User: The target is a helix-turn-helix transcriptional regulator from unclassified Adlercreutzia, possibly just one domain.

Target: MEERRLIGSRIAFARKAAQLNQAELGREIGVSGQTISNWETARYVPSASDVVALSKTLHCSSDFLLGLSDSFTFTQRNRSSHLR

Starting nanobody, numbered sequentially: QVQLVESGGGLVQAGGSLRLSCAASGRTDSIDNIGWFRQAQGKEREFVATINWSIGATYYTNSVKGRFTISRDDATNTVYLQMNSLKPEDTAIYYCAAEVEDSDSTLQDQGAYDYWGQGTQVTVSS

Predicted structure:
């Protein structure tokens, strides 16, 4: 499997677990929802600064997002567990 | 089209364990996520856990974290839900469900799941 597809799938999973749609995630990190979609479908690869922003916003390690670790964990409770 | 068949339900004492199976067939290469939902008598269906088909990432509702483990067997296209330390409040019909198209939805939203199994009853006696 291509590495960029794995990164895109991991972004999508983390976003969905955080209960954010693509437009909402885009607003949180300062990109368009279309940019999120392009990353998730592997049309484009996020930059290193984009991965840092995703990691902070989605509360998951950059190693998970980059496919360097299989460990994925959200904290048990944070205010974003009920994001709308 | 995807078909899902649950098995492994039954009656168990509180503190006991059960393993549910969800066998997937059909166009399984189209599956994005497999989730488990449960519905207790008189209640709404609720999210339990999800596994991503290709990358193996998992997510659990808070009430089952540390007690339930979701996994996939690549060779048999089967997803398992290992349920340990069962409590009477875990009593429900358990459904597995497949999300097959990338969607702008959440893991917890049952509307995101396109295909559903028929359910298997889990009963935990005190």
């Amino acid at each position: 499997m291509e590495e960029r597809r794995l990164i895109g799938s991991r972004i999508a999973f983390a976003r969905k677990a955080a209960q954010l749609n693509q437009a909402e995630l885009g607003r949180e990190i300062g990109v368009s929802g279309q940019t999120i979609s392009n990353w998730e479908t592997a049309r484009y690869v996020p930059s290193a600064s984009d991965v840092v922003a995703l990691s902070k916003t989605l509360h998951c390690s950059s190693d998970f997002l980059l496919g360097l670790s299989d460990s994925f964990t959200f904290t048990q409770r944070n205010r974003s567990s009920h994001l709308r | 089209q995807v078909q899902l068949v649950e098995s492994g339900g039954g009656l168990v004492q509180a503190g006991g364990s059960l393993r549910l199976s969800c066998a997937a067939s059909g166009r399984t290469d189209s599956i994005d996520n497999i989730g488990w939902f449960r519905q207790a008598q008189g209640k709404e269906r609720e999210f339990v856990a999800t596994i991503n088909w290709s990358i193996g990432a998992t997510y659990y509702t808070n009430s089952v974290k540390g007690r339930f483990t979701i996994s996939r067997d690549d060779a048999t296209n089967t997803v398992y839900l290992q349920m340990n330390s069962l409590k009477p409040e875990d009593t429900a019909i358990y459904y597995c469900a497949a999300e097959v198209e990338d969607s702008d939805s959440t893991l917890q939203d049952q509307g995101a799941y396109d295909y559903w199994g028929q359910g298997t009853q889990v009963t935990v006696s005190s």

Every binding verdict here, like every structure, comes from prediction rather than measurement.

The first trial makes p.Asp104Ser and p.Gln108Trp in the binder's CDR3. Asp104 salt-bridges target Arg15 and contacts Asn21 and Gln22; Gln108 rests against target Gln19. Predicted verdict?

Advisor: Detrimental. No reliable binding pose emerges. Losing the carboxylate facing target Arg15 may matter, but either edit could be responsible.

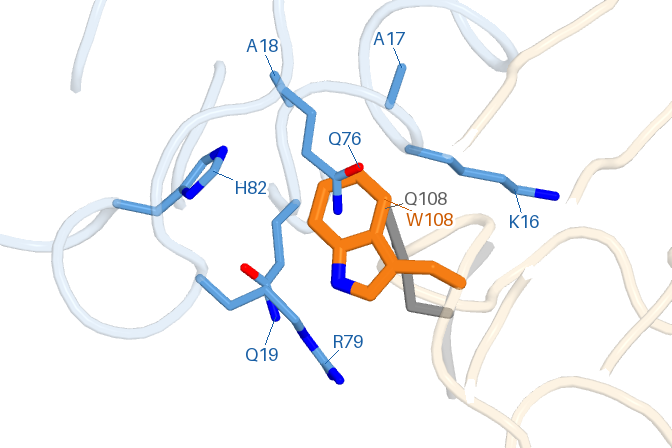
Binder edit p.Gln108Trp near target Lys16, Ala17 and Gln19, with the old side chain gray, the new orange and the target blue. Here and below, any dashes link polar atoms that lie close in one sampled model; the discussion ignores those that don't recur across predictions.

User: Asn33 in CDR1 grazes target Phe13 and Lys16, while Thr50 in CDR2 leans on Phe13. With p.Asn33Tyr and p.Thr50Glu, which way would predicted binding move?

Advisor: Sharply downward, with no trustworthy pose. Glutamate beside the target's nonpolar Phe13 ring plausibly pays a price for shedding water.

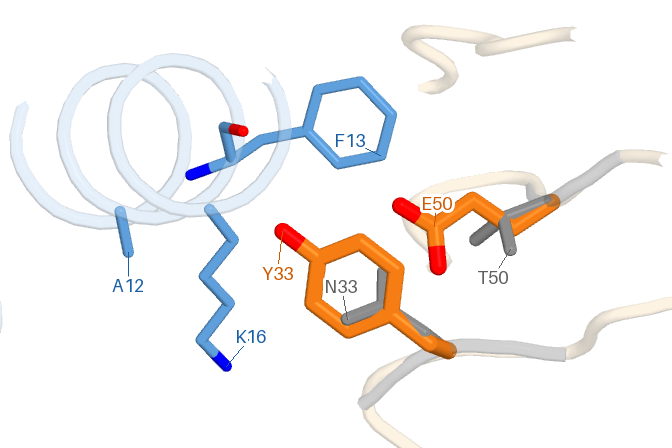
Edits p.Asn33Tyr and p.Thr50Glu, overlaid on the earlier pose, near target Phe13 and Lys16.

User: Could p.Tyr59Asp and p.Leu107Arg boost predicted affinity? Tyr59 covers target Phe13, Ala17 and Phe74; Leu107 sits against target Phe13, Lys16 and Ala17.

Advisor: No, they likely reduce it greatly, and the pose becomes uncertain. Both put charges on a largely hydrophobic patch, and arginine may also repel target Lys16.

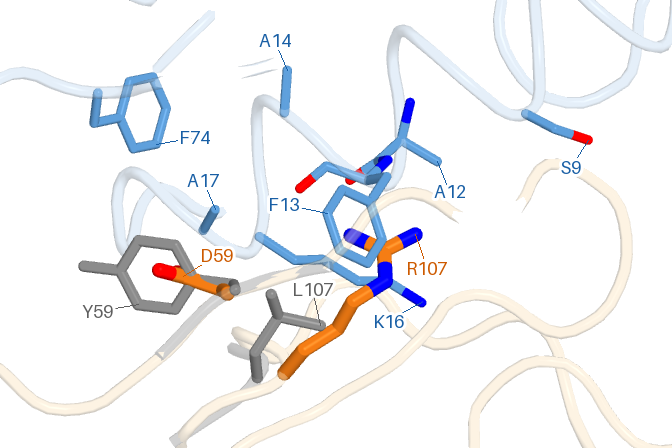
Edits p.Tyr59Asp and p.Leu107Arg, overlaid on the earlier pose, near target Phe13, Lys16 and Ala17.

User: Do p.Tyr59Arg and p.Ser105Tyr make a better predicted binder? Besides Tyr59, this changes a serine that brushes target Arg15, Lys16 and Leu20.

Advisor: No, a much worse one, without a dependable pose. Arginine may replace the aromatic packing poorly, or tyrosine may crowd CDR3.

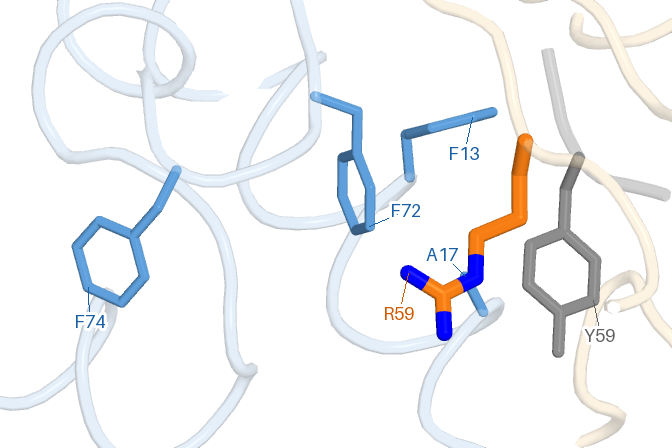
Edit p.Tyr59Arg near target Phe13, Ala17 and Phe74.

User: Would p.Thr58Leu with p.Tyr59Gln be a predicted step backward? Thr58, next to that same tyrosine, lightly touches target Phe13 and Phe72.

Advisor: Yes, a large one, leaving no credible pose. Acidic, basic and neutral replacements for Tyr59 have all fared badly, suggesting its ring matters, though each had a partner edit.

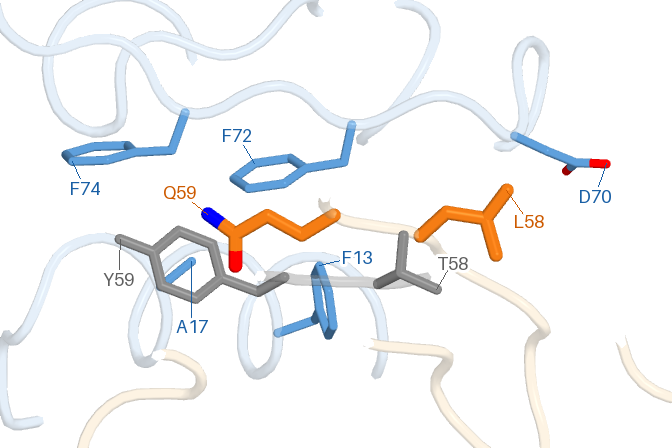
Edits p.Thr58Leu and p.Tyr59Gln near target Phe13, Ala17 and Phe72.

User: Asp102 salt-bridges target Lys16 but lies near the like-charged Glu40; Gln108 meets target Gln19. Predicted verdict on p.Asp102Asn with p.Gln108Trp?

Advisor: Neutral, so the working design stays. Asn102 hydrogen-bonds to target Lys16 and Glu40, while Trp108 only skims the surface. Relieved repulsion may offset lost salt bridges, including those from binder Asp32 and Asp104. Tryptophan seems tolerable here, casting suspicion on p.Asp104Ser earlier.

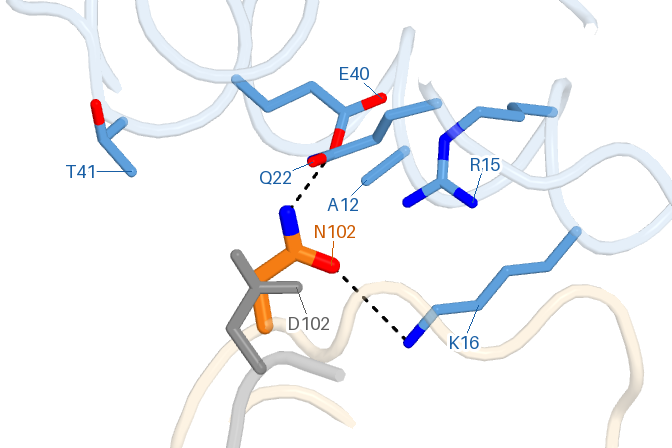
Edit p.Asp102Asn near target Lys16, Glu40 and Thr41.

User: Thr50 contacts target Phe13, and Thr106 contacts target Gln19. If the working design acquires p.Thr50Phe and p.Thr106Leu, where does predicted binding go?

Advisor: Far downward, with no convincing pose. Both replacements are larger and cannot hydrogen-bond through their side chains, so crowding or a lost hydroxyl could be responsible.

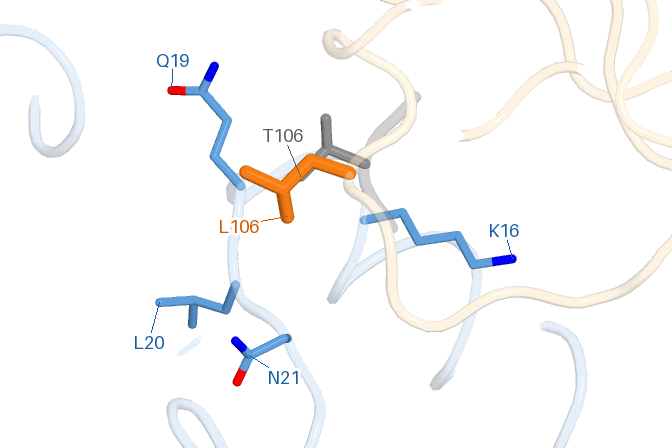
Edit p.Thr106Leu near target Gln19, Leu20 and Asn21.

User: Could p.Asp32Tyr and p.Ile55Thr raise predicted affinity? Asp32 pairs with target Lys16, and Ile55 lies along target Ser9 and Arg10.

Advisor: No, they likely lower it, and the pose is unresolved. Threonine offers the target helix less nonpolar surface, while tyrosine trades a charge for bulk; either might hurt.

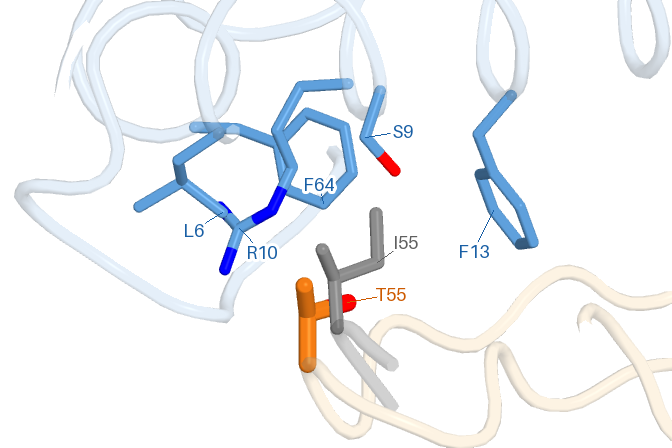
Edit p.Ile55Thr near target Ser9, Arg10 and Phe13.

User: Do p.Ser105Gly and p.Leu107Phe improve predicted binding? Ser105 skims target Arg15, Lys16 and Leu20; Leu107 packs against target Phe13, Lys16 and Ala17, with a backbone hydrogen bond to Lys16.

Advisor: Yes, greatly, and this becomes the working design. Phe107 keeps the packing, though not the hydrogen bond. The backbones of binder Ser103, Asp104 and Gly105 now hydrogen-bond to target Arg15, replacing Asp104's salt bridge, and binder Tyr59 bonds to target Ala17's backbone. Glycine may let the loop wrap around the arginine while phenylalanine fills the hydrophobic patch more fully, but the credit cannot be divided.

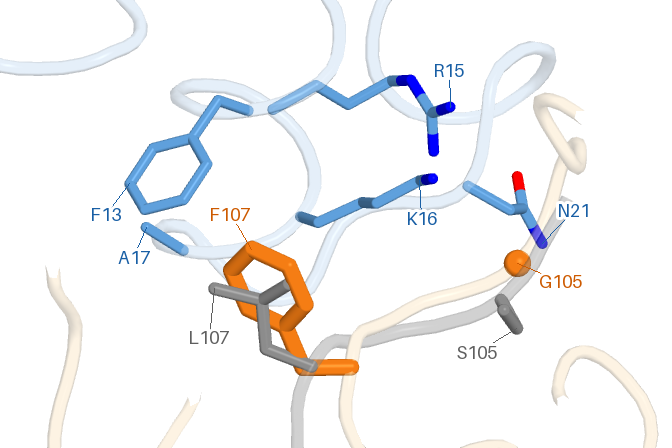
Edits p.Ser105Gly and p.Leu107Phe near target Phe13, Arg15, Lys16 and Ala17.

User: Would p.Asn33Tyr with p.Gln108Glu set predicted binding back? Asn33 still grazes target Phe13 and Lys16, and Gln108 rests on target Gln19.

Advisor: Yes, it worsens. Tyr33 packs against target Phe13 and Lys16 and hydrogen-bonds to Phe13's backbone, while Glu108 bonds to target Gln19. Binder Thr50 loses Phe13, but the contacts don't clearly explain the decline.

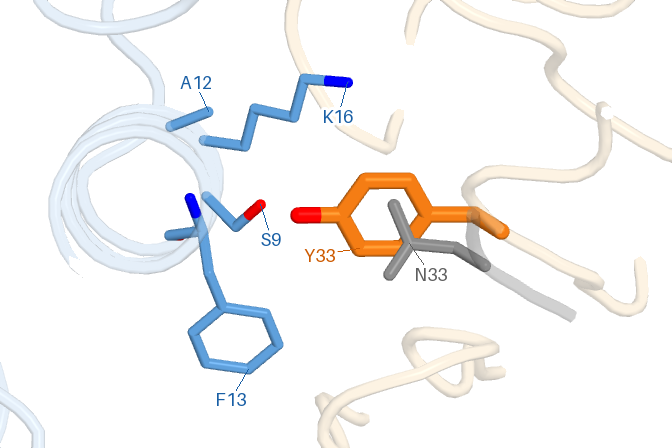
Edit p.Asn33Tyr near target Phe13 and Lys16.

User: Tyr59 and Phe107 both cover target Phe13 and Ala17. Predicted verdict on p.Tyr59Asp with p.Phe107Asp?

Advisor: Strongly detrimental, with no reliable pose. Swapping both rings for short carboxylates probably strips away the interface's hydrophobic center.

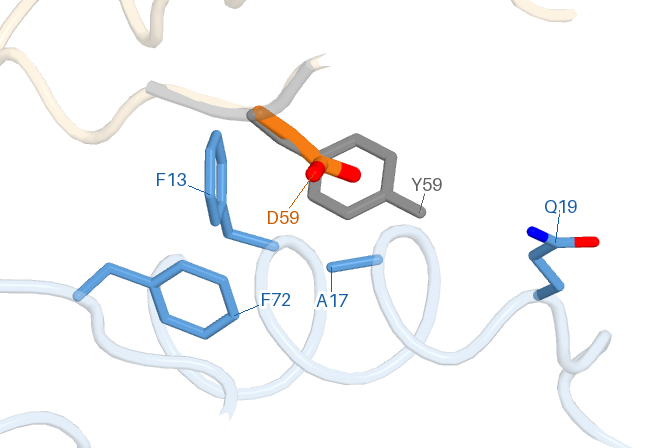
Edit p.Tyr59Asp, overlaid on the earlier pose, near target Phe13 and Ala17.

User: Ala57 touches target Phe13 and Phe64, and Ser103's backbone bonds to target Arg15. Which way would p.Ala57His and p.Ser103Val move predicted binding?

Advisor: Steeply downward. His57 adds contacts with target Phe72 and Asp70's backbone, but Val103 loses the Arg15 bond, and binder Thr50 and Tyr59 leave target Phe13. Although binder Asp104 regains its salt bridge, the central packing appears disturbed.

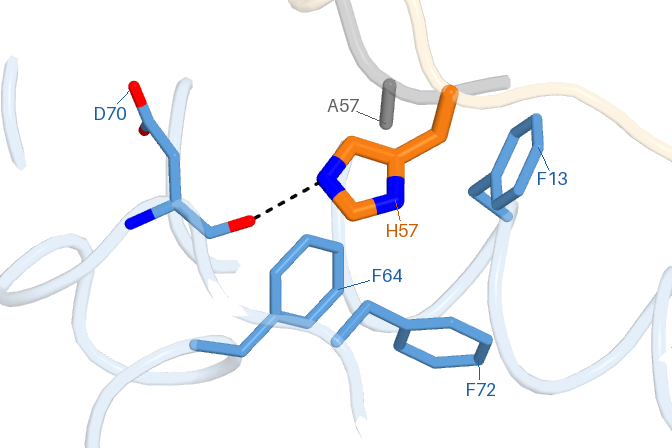
Edit p.Ala57His near target Phe13, Phe64, Asp70 and Phe72.

User: Could p.Asp104Thr and p.Thr106Asn strengthen predicted binding? Asp104's backbone bonds to target Arg15 and Gln22; Thr106 lies against target Gln19 and Leu20.

Advisor: No, they likely weaken it greatly. Thr104 makes no lasting contact, Asn106 keeps only target Gln19, and binder Gly105 and Tyr59 lose their hydrogen bonds. The original side chains may help hold the loop's shape.

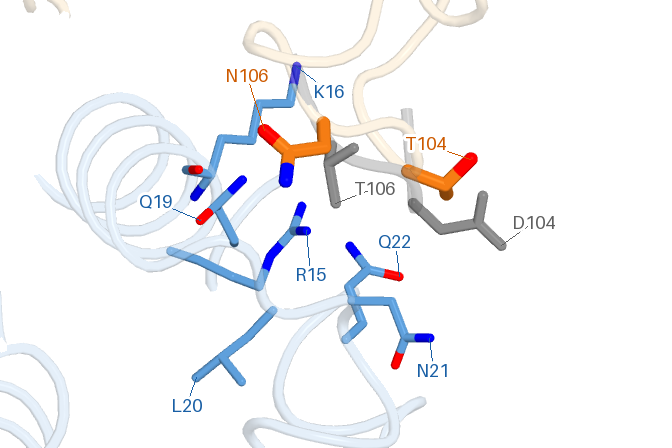
Edits p.Asp104Thr and p.Thr106Asn near target Arg15, Gln19, Leu20 and Gln22.

User: Gly105 bonds to target Arg15, and Phe107 covers target Phe13, Lys16 and Ala17. Do p.Gly105Ile and p.Phe107Glu make a better predicted binder?

Advisor: No, a far worse one, lacking a credible pose. Branched isoleucine may prevent the turn glycine allows, and glutamate seems ill suited to the nonpolar patch, despite target Lys16 nearby.

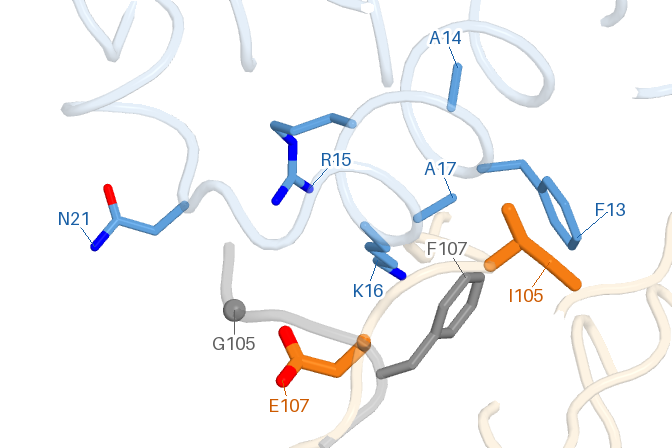
Edits p.Gly105Ile and p.Phe107Glu, overlaid on the earlier pose, near target Phe13, Arg15 and Lys16.

User: Would p.Thr50Tyr with p.Asp102Leu be a predicted step backward? Thr50 meets target Phe13; Asp102 pairs with target Lys16, near Glu40.

Advisor: Yes, a big one. Tyr50 keeps target Phe13 and hydrogen-bonds to Lys16, and Leu102 packs against target Ala12 and Glu40. However, binder Tyr59, Thr106 and Gln108 all lose contacts, so added bulk may shift the nanobody.

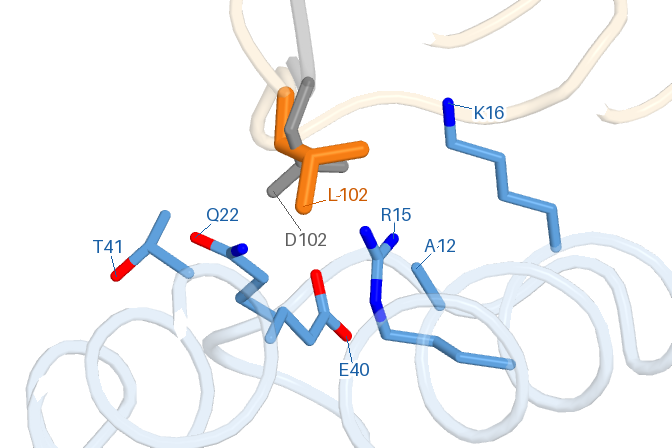
Edit p.Asp102Leu near target Ala12, Lys16 and Glu40.

User: Asp32 now only brushes target Lys16, and Asn52 lies against target Phe13. Predicted verdict on p.Asp32Ile with p.Asn52His?

Advisor: Beneficial, so both join the working design. Ile32 has no steady target contact, His52 stays on target Phe13, and binder Ser103 gains a hydrogen bond to target Lys16. That bond or histidine's ring may help, though neither edit is tested alone.

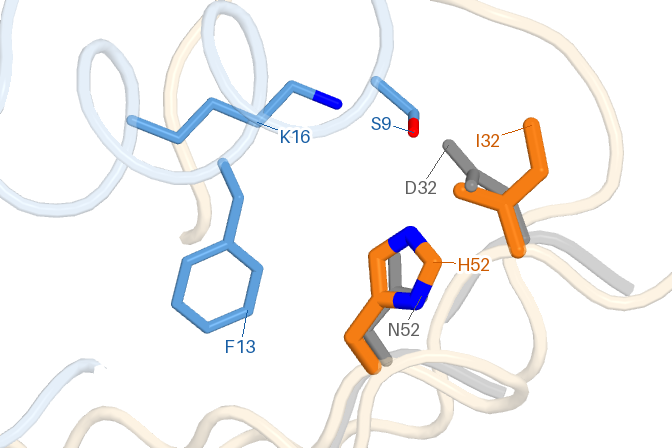
Edits p.Asp32Ile and p.Asn52His near target Phe13 and Lys16.

User: Ile55 now contacts target Arg10 and Asp70, while Phe107 still covers target Phe13, Lys16 and Ala17. Where would p.Ile55Phe and p.Phe107Ser take predicted binding?

Advisor: Far downward, with the pose in doubt. Serine probably leaves the hydrophobic patch uncovered, though the bulkier Phe55 could contribute.

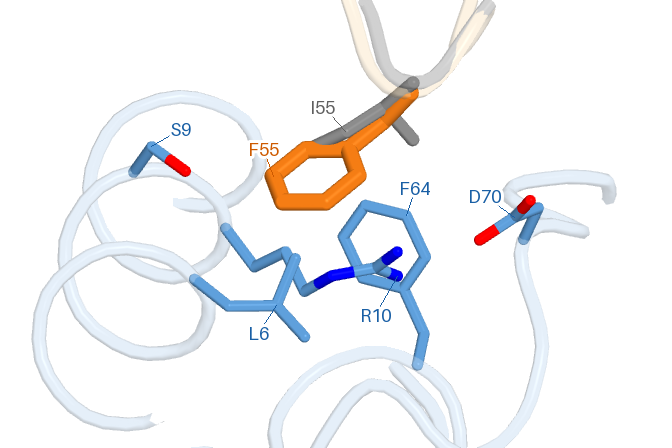
Edit p.Ile55Phe, overlaid on the earlier pose, near target Arg10, Phe64 and Asp70.

User: Could p.Ile55Leu and p.Asp102Gly boost predicted affinity? Ile55 has those same contacts, and Asp102 now just grazes target Glu40 and Thr41.

Advisor: No, it likely stays level, and neither is kept. Leu55 lies along target Ser9 and Arg10, Gly102 makes no lasting contact, and binder Ser103 loses its bond to target Lys16. Leucine seems an adequate substitute, and Asp102 looks dispensable here.

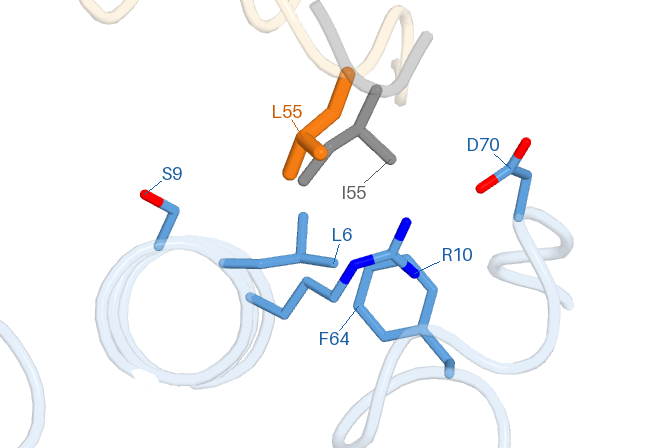
Edit p.Ile55Leu near target Ser9, Arg10 and Asp70.

User: Do p.Asn33Tyr and p.Ala57Leu make a better predicted binder? Asn33 lightly touches target Phe13 and Lys16; Ala57 meets target Phe13 and Phe64.

Advisor: Yes, and both are kept. Tyr33 packs against target Phe13 and Lys16, and Leu57 against Phe13 and Phe64. Binder Thr50 and His52 lose target Phe13, and Ile55 loses target Arg10, so the larger side chains seem to take over the packing. Tyr33 also appeared in losing pairs, so its value may depend on its surroundings.

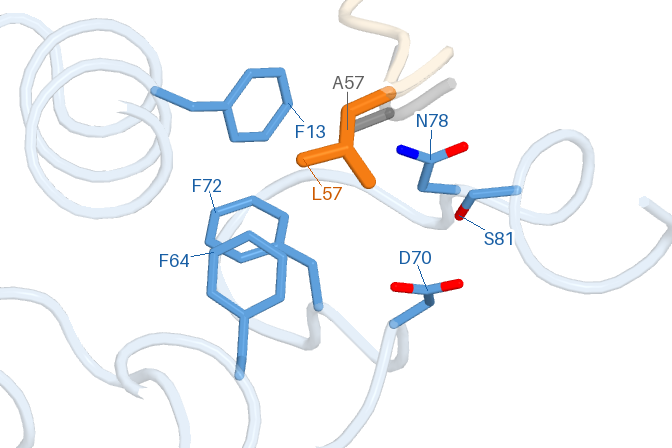
Edit p.Ala57Leu near target Phe13, Phe64 and Phe72.

User: Which design is best overall, and what does this target want?

Advisor: The best carries p.Asp32Ile, p.Asn33Tyr, p.Asn52His, p.Ala57Leu, p.Ser105Gly and p.Leu107Phe. It has a confidently modelled interface and is predicted to bind far better than the start.

Final sequence: QVQLVESGGGLVQAGGSLRLSCAASGRTDSIIYIGWFRQAQGKEREFVATIHWSIGLTYYTNSVKGRFTISRDDATNTVYLQMNSLKPEDTAIYYCAAEVEDSDGTFQDQGAYDYWGQGTQVTVSS

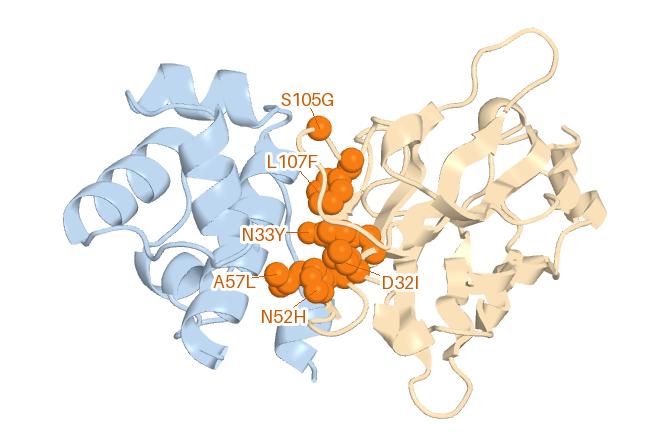
The whole final complex, target pale blue and binder pale orange, with changed side chains as orange spheres.

The predictions favor aromatic and aliphatic cover around target Phe13, Ala17 and Phe64, supplied by binder Tyr33, Leu57, Tyr59 and Phe107. They also favor a CDR3 backbone that hydrogen-bonds to target Arg15, with Ser103, Asp104 and Gly105 in the loop and Thr106 against target Gln19 and Leu20. Target Lys16 is met by binder Glu99's negative charge and Ser103's hydrogen bond.

They disfavor charged or small polar side chains at binder positions 59 and 107, bulk at 50 and 105, and replacing Asp104. Positions 102 and 108 appear more forgiving. Because every edit came paired, each single-position preference remains an inference.